# Reshaping a minibinder for hydrogenase 3 maturation protease

The target is hydrogenase 3 maturation protease from an unclassified Methanoregula: MTLPENRDIADRLNNRLSGATRIAVVGVGDETSPTDCLGMLAARDIEIKKIPGIKVFFGGTVPESTTAPIRQYHPHHILILDAAEMNARPGTLDIIGPGEISAGLLSTHAIPLTVLMEYLEKDTGAVVTLLGIQPITDSDEADASREWEYFRESVAGLIAVLSGRMRKGDSNVPSHE

The starting minibinder has 64 residues: DIDELIRLVRRFVKENGASDSQRSKAQKLIDDFKNGNISEEEFIRRAFRVLSEVAAEARRRRRR

Predicted structure:
């Protein structure tokens, strides 16, 4: 976490995750779409880290298929990762609040995530958080490289939050970089 | 828990201006589940497909 906006999201996310020891991370989106793949890419990056207390589910374009496996995992918190238009810098990761989710049919998702999130909360008892990721633009190839780098920094920040939380409640062997 | 999903489906369909055909499809799906004709997992899958169709149609109306 090296950018100011990444530090702010880290603090807010840490607060929302307070007390959670099992966290489900759900990647959403169409991996074949440059503007709709970011949730899946972030989920894959997190899965590779094999963080204790984190289980990753790859929802793709049918995230409702993950409801039964998530229930069997018994998470305390569910983090849904999806590309979302937030009028932010491409690659920005931010928590999307209930008001933004329920602002009518402004959803850019093919799947009505508001219903899925509410169902998951009732079905599992977990707290559900939507983490939106501002899509990469295709208007300038030089800017695209910087946007991809920023996206990777945002995901690295998320991974650091998840890793740090789990280590605080567990062993004392931190990884060096 | 499925009862809550049924309530959520009905609310979404109403709030997003579903057609009579879409409303009938949602109701038939709910009835099929309650009568034991489809499993919980199949109900969830088909319900979200109906919701997606309703959302897509509502989005098309906003663009046109």
């Amino acid at each position: 976490m090296t950018l100011p906006e990444n530090r702010d999201i880290a603090d807010r996310l840490n607060n929302r995750l307070s007390g959670a020891t099992r966290i489900a991370v759900v990647g959403v989106g169409d991996e074949t779409s440059p503007t709709d793949c970011l949730g899946m890419l972030a989920a894959r990056d997190i899965e590779i880290k094999k963080i204790p207390g984190i289980k990753v589910f790859f929802g793709g374009t049918v995230p409702e298929s993950t409801t039964a496996p998530i229930r069997q995992y018994h998470p305390h918190h569910i983090l849904i990762l999806d590309a979302a238009e937030m009028n932010a810098r491409p690659g920005t990761l931010d928590i999307i609040g209930p008001g933004e989710i329920s602002a009518g049919l402004l959803s850019t998702h093919a799947i009505p995530l508001t219903v899925l999130m509410e169902y998951l909360e009732k079905d599992t008892g977990a707290v559900v958080t939507l983490l939106g990721i501002q899509p990469i633009t295709d208007s300038d190839e030089a800017d695209a490289s910087r946007e991809w780098e920023y996206f990777r920094e945002s995901v690295a920040g998320l991974i650091a939050v998840l890793s740090g939380r789990m280590r605080k409640g567990d062993s004392n062997v931190p990884s060096h970089e | 828990d499925i009862d809550e999903l049924i309530r959520l489906v009905r609310r979404f369909v109403k709030e997003n201006g579903a057609s009579d055909s879409q409303r009938s499809k949602a109701q038939k799906l709910i009835d099929d589940f309650k009568n034991g004709n489809i499993s919980e997992e199949e109900f969830i899958r088909r319900a979200f497909r109906v919701l997606s169709e309703v959302a897509a149609e509502a989005r098309r109306r906003r663009r046109r």

The site centres on the target's hydrophobic I111, P112, V115 and L116, bordered by Y119 and the charged E64, E118, K122 and D123. The binder meets it with L5, L8, R11 and F12 on helix 1 and I44, F48 and L51 on helix 3.

All structures and outcomes here are computed, not measured. Each candidate is made from, and compared with, the best design so far, called the reference.

## 1. Positions 48, 51 and 58

Changing F to K at position 48, L to M at 51 and A to L at 58 gives a far poorer predicted binder. In the reference, F48 rests on target E64, I111, V115 and L116, with L51 alongside on target P112 and V115. The candidate cannot be placed reliably, plausibly because burying lysine's charge among hydrocarbons is costly.

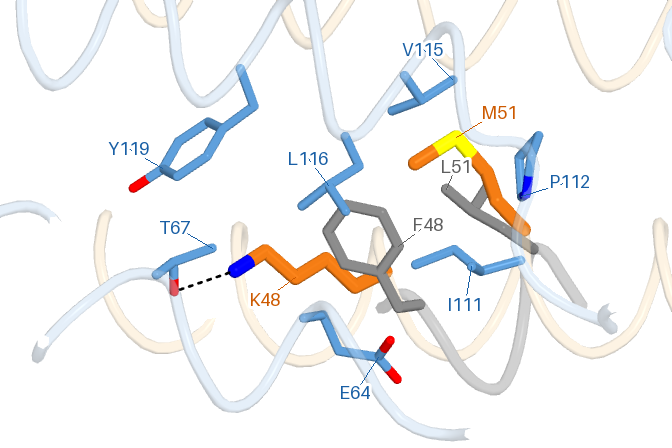
F48K and L51M near target E64, I111, P112, V115 and L116, with old side chains gray, new ones orange and target residues blue. In every panel, a dashed line is a polar contact in that particular model; the text counts only contacts that most of the models share.

## 2. Positions 1, 52 and 59

With D to E at position 1, S to H at 52 and R to S at 59, the design is less likely to bind, by the model. E1 stays against target D123, while H52 meets target P112 and S59 target T108. Binder E4 loses target K122, but these shifts do not clearly explain the decline.

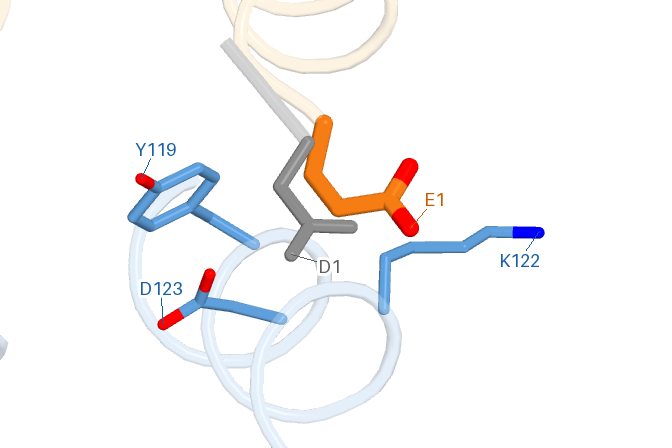
D1E beside target Y119, K122 and D123.

## 3. Positions 1, 12 and 45

D to G at position 1, F to Y at 12 and R to T at 45 leave predicted binding about level. Tyrosine keeps an aromatic ring on target P112 and V115, and T45, like R45, only grazes target E64. Removing the binder's acid near target D123 brings no evident benefit in this combination.

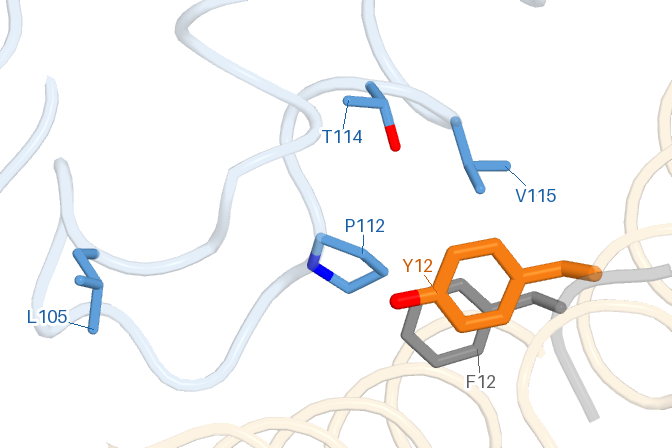
F12Y with target L105, P112, T114 and V115.

## 4. Positions 4, 8 and 16

The candidate carrying E to Q at position 4, L to N at 8 and N to P at 16 is a far poorer predicted binder. No dependable complex emerges. Polar asparagine may be a bad substitute for L8 against target V115, E118 and Y119, and proline could also distort helix 1.

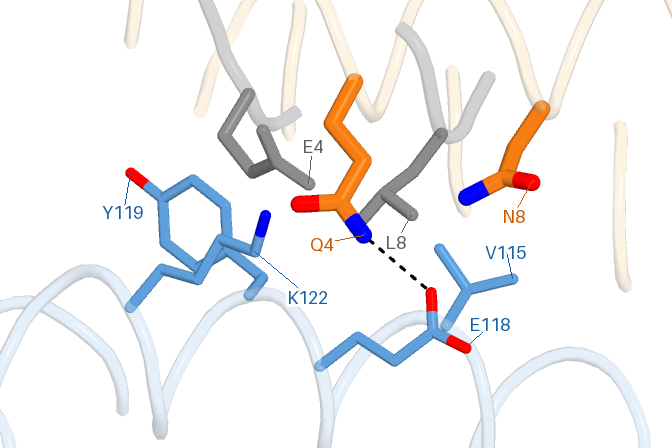
L8N and E4Q facing target V115, E118, Y119 and K122.

## 5. Positions 11, 48 and 51

R to S at position 11, F to I at 48 and L to G at 51 make binding much less likely, by the model, which finds no convincing placement. The mutations remove R11's salt bridge to target E118 and shrink the side chains covering target V115. Glycine may also loosen helix 3.

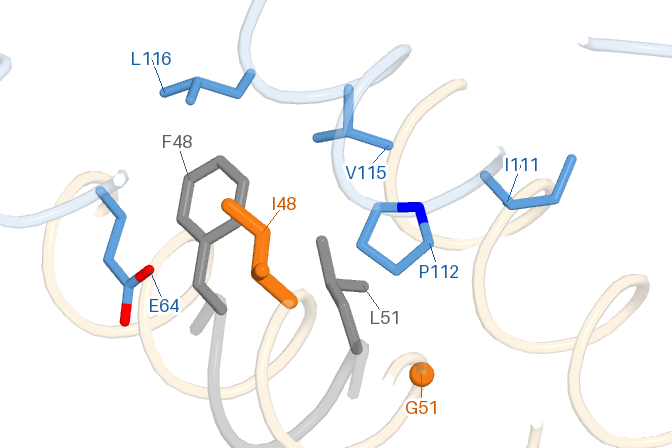
F48I and L51G over target E64, I111, P112, V115 and L116.

## 6. Positions 5, 8 and 48

Mutating L to F at position 5, L to I at 8 and F to M at 48 yields a poorer predicted binder. F5 and I8 keep their predecessors' partners. M48 touches target E64 and P112 but gives up I111, V115 and L116, suggesting that a flexible chain covers this patch less well than a broad ring.

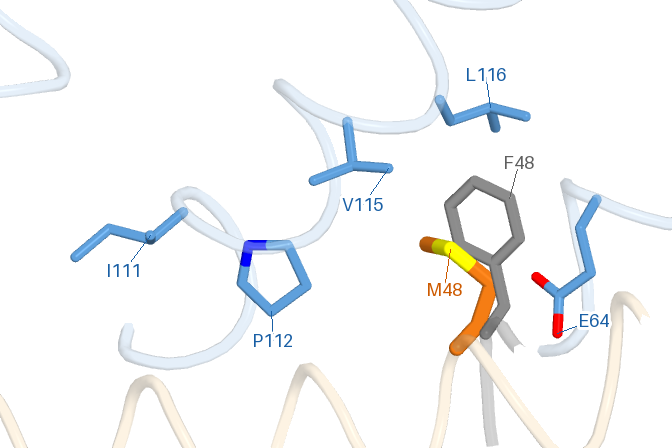
F48M among target E64, I111, P112, V115 and L116.

## 7. Positions 21, 45 and 52

Changing S to R at position 21, R to L at 45 and S to R at 52 gives a better predicted binder. On helix 3, short S52 hardly reaches the target, whereas R52 forms a salt bridge with target E64 and a hydrogen bond to the target's T61 backbone. Arginine's length and charge suit both.

L45 also settles against target S65, while R21 on helix 2 has no lasting contact. The helix 3 mutations are the likelier contributors, and all three enter the new reference.

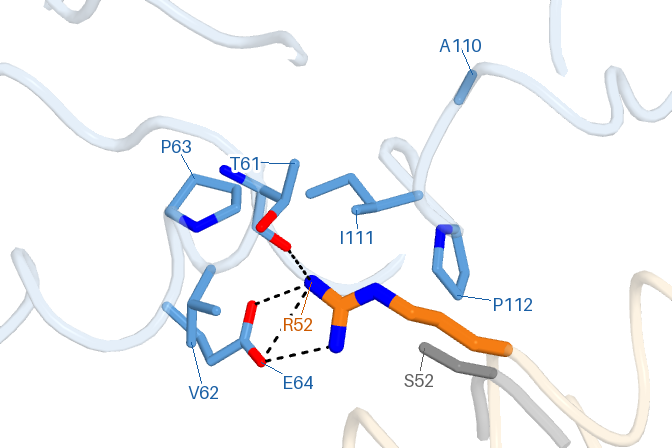
S52R near target T61, E64, A110, I111 and P112.

## 8. Positions 4, 5 and 52

With E to W at position 4, L to S at 5 and R to L at 52, the design is far less likely to bind, by the model. It sits differently, with W4 on target T114 and S5 lacking leucine's contact with target Y119. L52 touches target E64 and I111 but cannot supply arginine's polar bonds. Either loss could contribute.

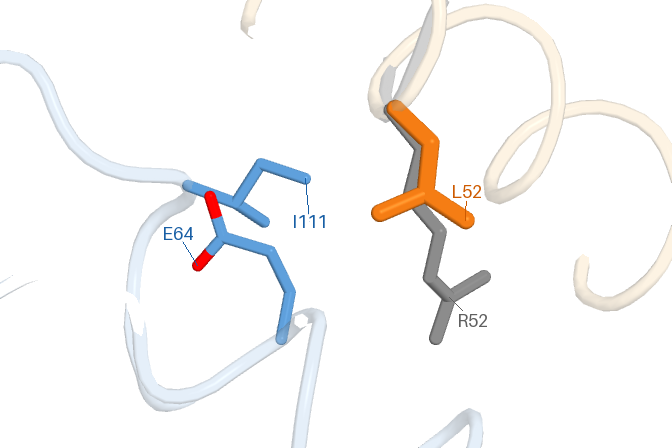
R52L by target E64 and I111, with the old binder laid onto the new pose.

## 9. Positions 4, 8 and 40

E to V at position 4, L to I at 8 and E to D at 40 make little difference to predicted binding. V4 still meets target K122, and I8 still covers target V115, E118 and Y119. The shorter D40 loses a salt bridge to target R71, which therefore seems dispensable here. The reference stays.

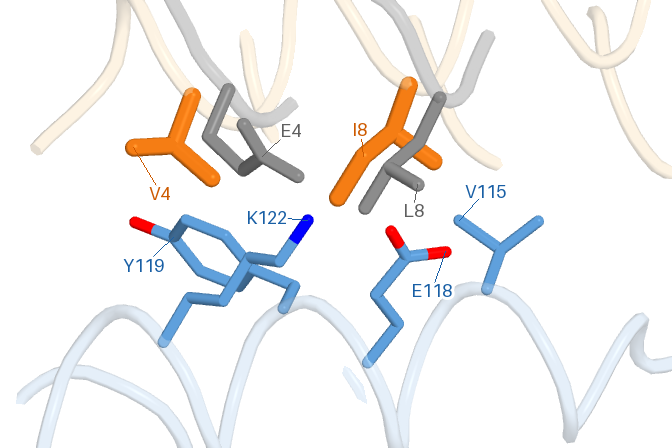
L8I and E4V against target V115, E118, Y119 and K122.

## 10. Positions 1, 7 and 56

The candidate with D to G at position 1, R to P at 7 and A to I at 56 is more likely to bind, by the model. On helix 3, the larger I56 reaches target A110, where alanine had no steady partner. G1 retains a backbone hydrogen bond to target D123, which needs no side chain, and binder E4 no longer crowds the like-charged target E118. Neither R7 nor P7 engages the target steadily.

Added packing and reduced repulsion may both help, though no mutation is tested alone. This candidate becomes the reference.

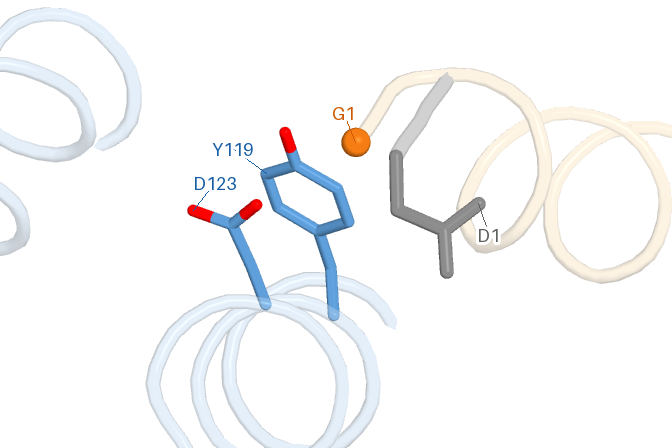
D1G beside target Y119 and D123.

## 11. Positions 5, 48 and 62

L to M at position 5, F to Y at 48 and R to K at 62 produce a poorer predicted binder. M5 keeps target Y119, and K62 loses only a glancing contact. Y48 preserves the ring's packing and adds hydrogen bonds to the target backbone at P112 and L116. The contacts do not explain the result, although burying a hydroxyl can cost more than its bonds repay.

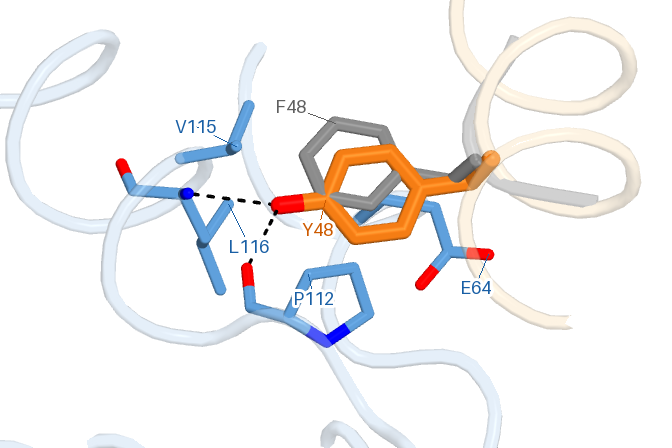
F48Y with target E64, P112, V115 and L116.

## 12. Positions 44, 48 and 52

After I to S at position 44, F to R at 48 and R to V at 52, binding is far less likely, by the model, and the placement is uncertain. The reference's I44, F48 and R52 all touch target E64. Dismantling that cluster while bringing a charge to the hydrophobic patch probably undermines helix 3's fit.

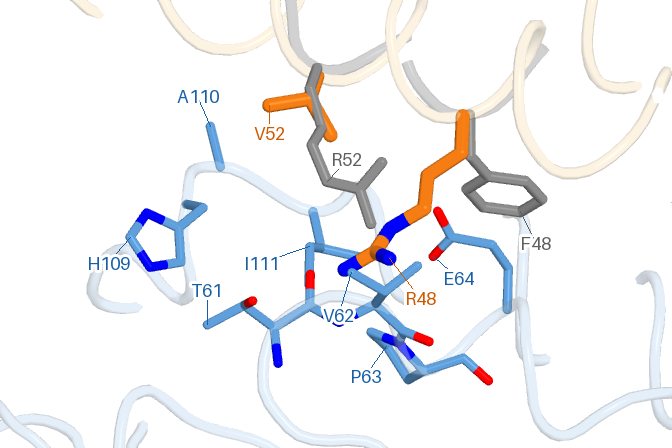
F48R and R52V near target T61, E64 and I111, with the candidate laid onto the reference's pose.

## 13. Positions 5, 11 and 40

Mutating L to V at position 5, R to Y at 11 and E to Q at 40 gives a poorer predicted binder. V5 stays on target Y119, and Q40 gains hydrogen bonds to target Y119 and D123. However, Y11 loses the salt bridge to target E118, G1 its bond to target D123, and L8 its contact with target Y119. These helix 1 losses appear to outweigh the gains.

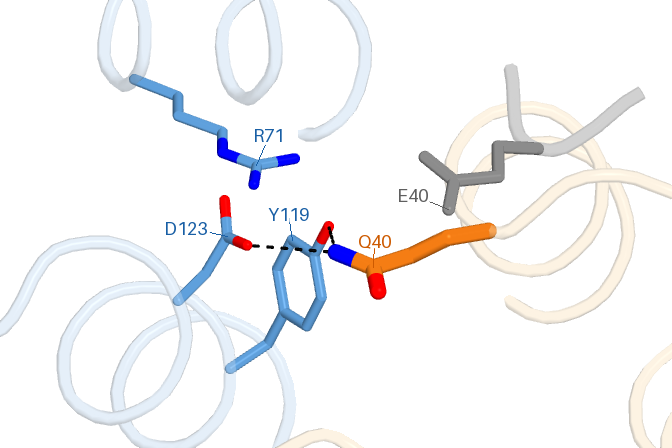
E40Q near target R71, Y119 and D123.

## 14. Positions 41, 48 and 59

E to V at position 41, F to I at 48 and R to W at 59 yield a far poorer predicted binder, with no trustworthy arrangement. E41 and R59 have little contact in the reference, so suspicion falls on position 48, where branched isoleucine may fail to span target P112, V115 and L116.

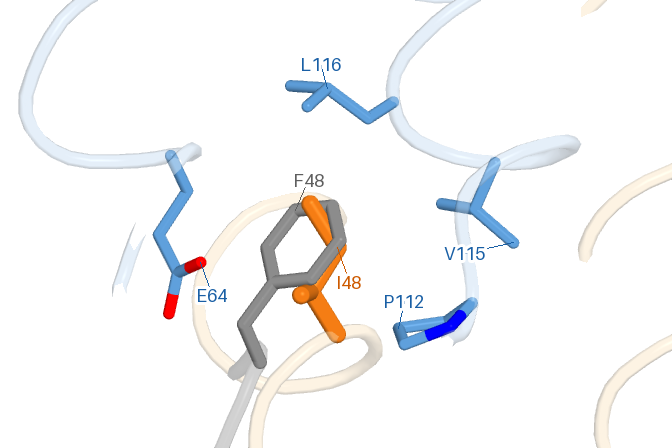
F48I facing target E64, P112, V115 and L116.

## 15. Positions 4, 11 and 48

With E to K at position 4, R to Q at 11 and F to R at 48, the design is much less likely to bind, by the model. Without a reliable complex, only the old contacts offer clues: K4 could repel target K122, neutral Q11 cannot form a salt bridge with target E118, and R48 would face a hydrophobic surface.

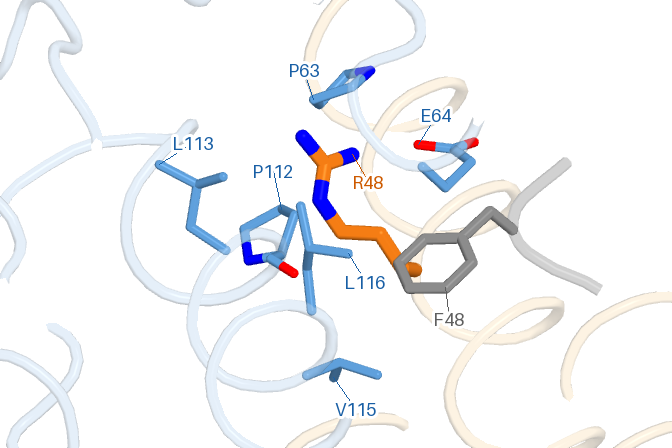
F48R among target E64, P112, V115 and L116.

## 16. Positions 1, 2 and 45

The candidate carrying G to E at position 1, I to M at 2 and L to S at 45 is a poorer predicted binder. M2 gains packing on target Y119, but small S45 loses target S65. E1 keeps the backbone bond to target D123 while returning an acid to its vicinity. Lost packing or added charge could be responsible.

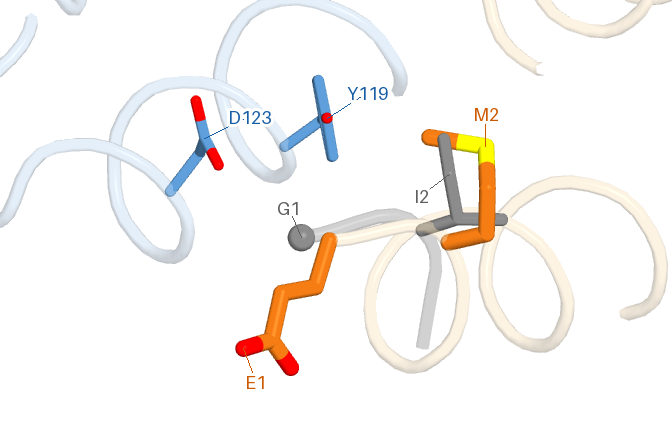
G1E and I2M beside target Y119 and D123.

## 17. Positions 1, 12 and 59

G to S at position 1, F to Y at 12 and R to A at 59 leave predicted binding essentially unchanged. S1 maintains the backbone bond to target D123, Y12 again lies on target P112 and V115, and A59 gives up only faint contacts. The reference is kept.

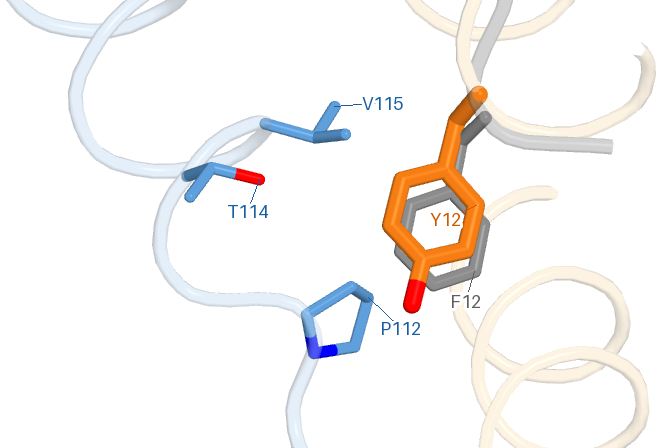
F12Y against target P112, T114 and V115.

## 18. Positions 5, 12 and 48

Changing L to Y at position 5, F to H at 12 and F to Y at 48 gives a far poorer predicted binder that cannot be positioned with confidence. Y48 accompanies a smaller decline in candidate 11. That suggests further harm from bulkier Y5 near target Y119, or more polar H12 over target P112 and V115.

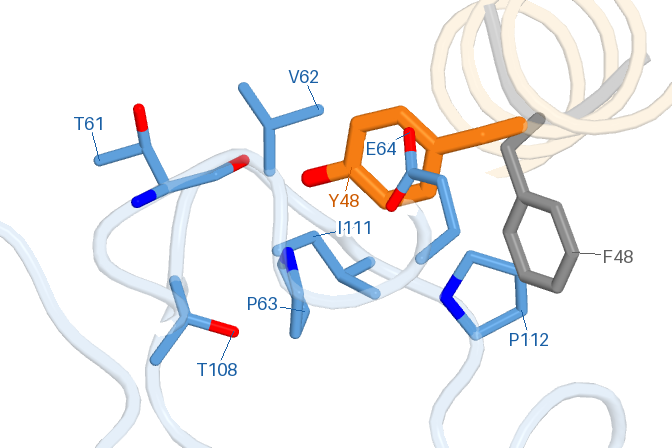
F48Y near target T61, E64, I111 and P112, with the candidate laid onto the reference's pose.

## What this target wants

The best design is candidate 10, a far better predicted binder than the start, with a confidently modelled interface. It carries R21, L45 and R52 from candidate 7, plus G1, P7 and I56.

Its sequence is: GIDELIPLVRRFVKENGASDRQRSKAQKLIDDFKNGNISEEEFILRAFRVLREVAIEARRRRRR

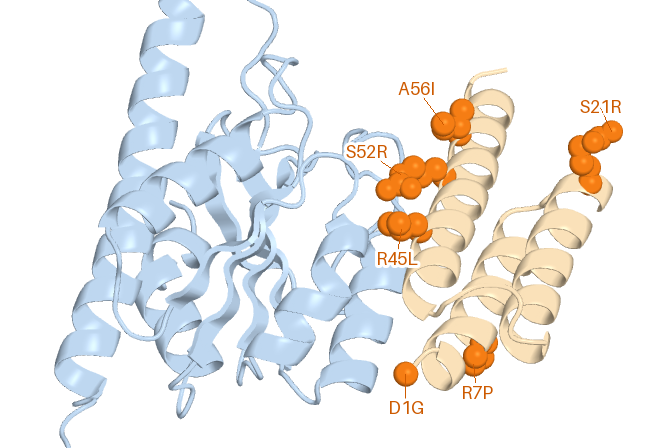
The final complex, with the target pale blue, the binder pale orange and side chains that differ from the start as orange spheres.

The predictions favor a hydrophobic centre, with binder F48, F12 and L51 covering target P112 and V115. Every candidate replacing F48 fares worse, though each carries other mutations too. Position 12 accepts tyrosine, and beside target Y119 the model favors leucine at 5 and either leucine or isoleucine at 8.

Around this centre, it favors arginines at 11 and 52 to pair with target E118 and E64, hydrophobic side chains at 45 and 56 to reach target S65 and A110, and a small, neutral residue at 1. The predictions argue against putting charge or a smaller side chain at 48, making the central contacts much more polar, or trading away either arginine's salt bridge for contacts elsewhere.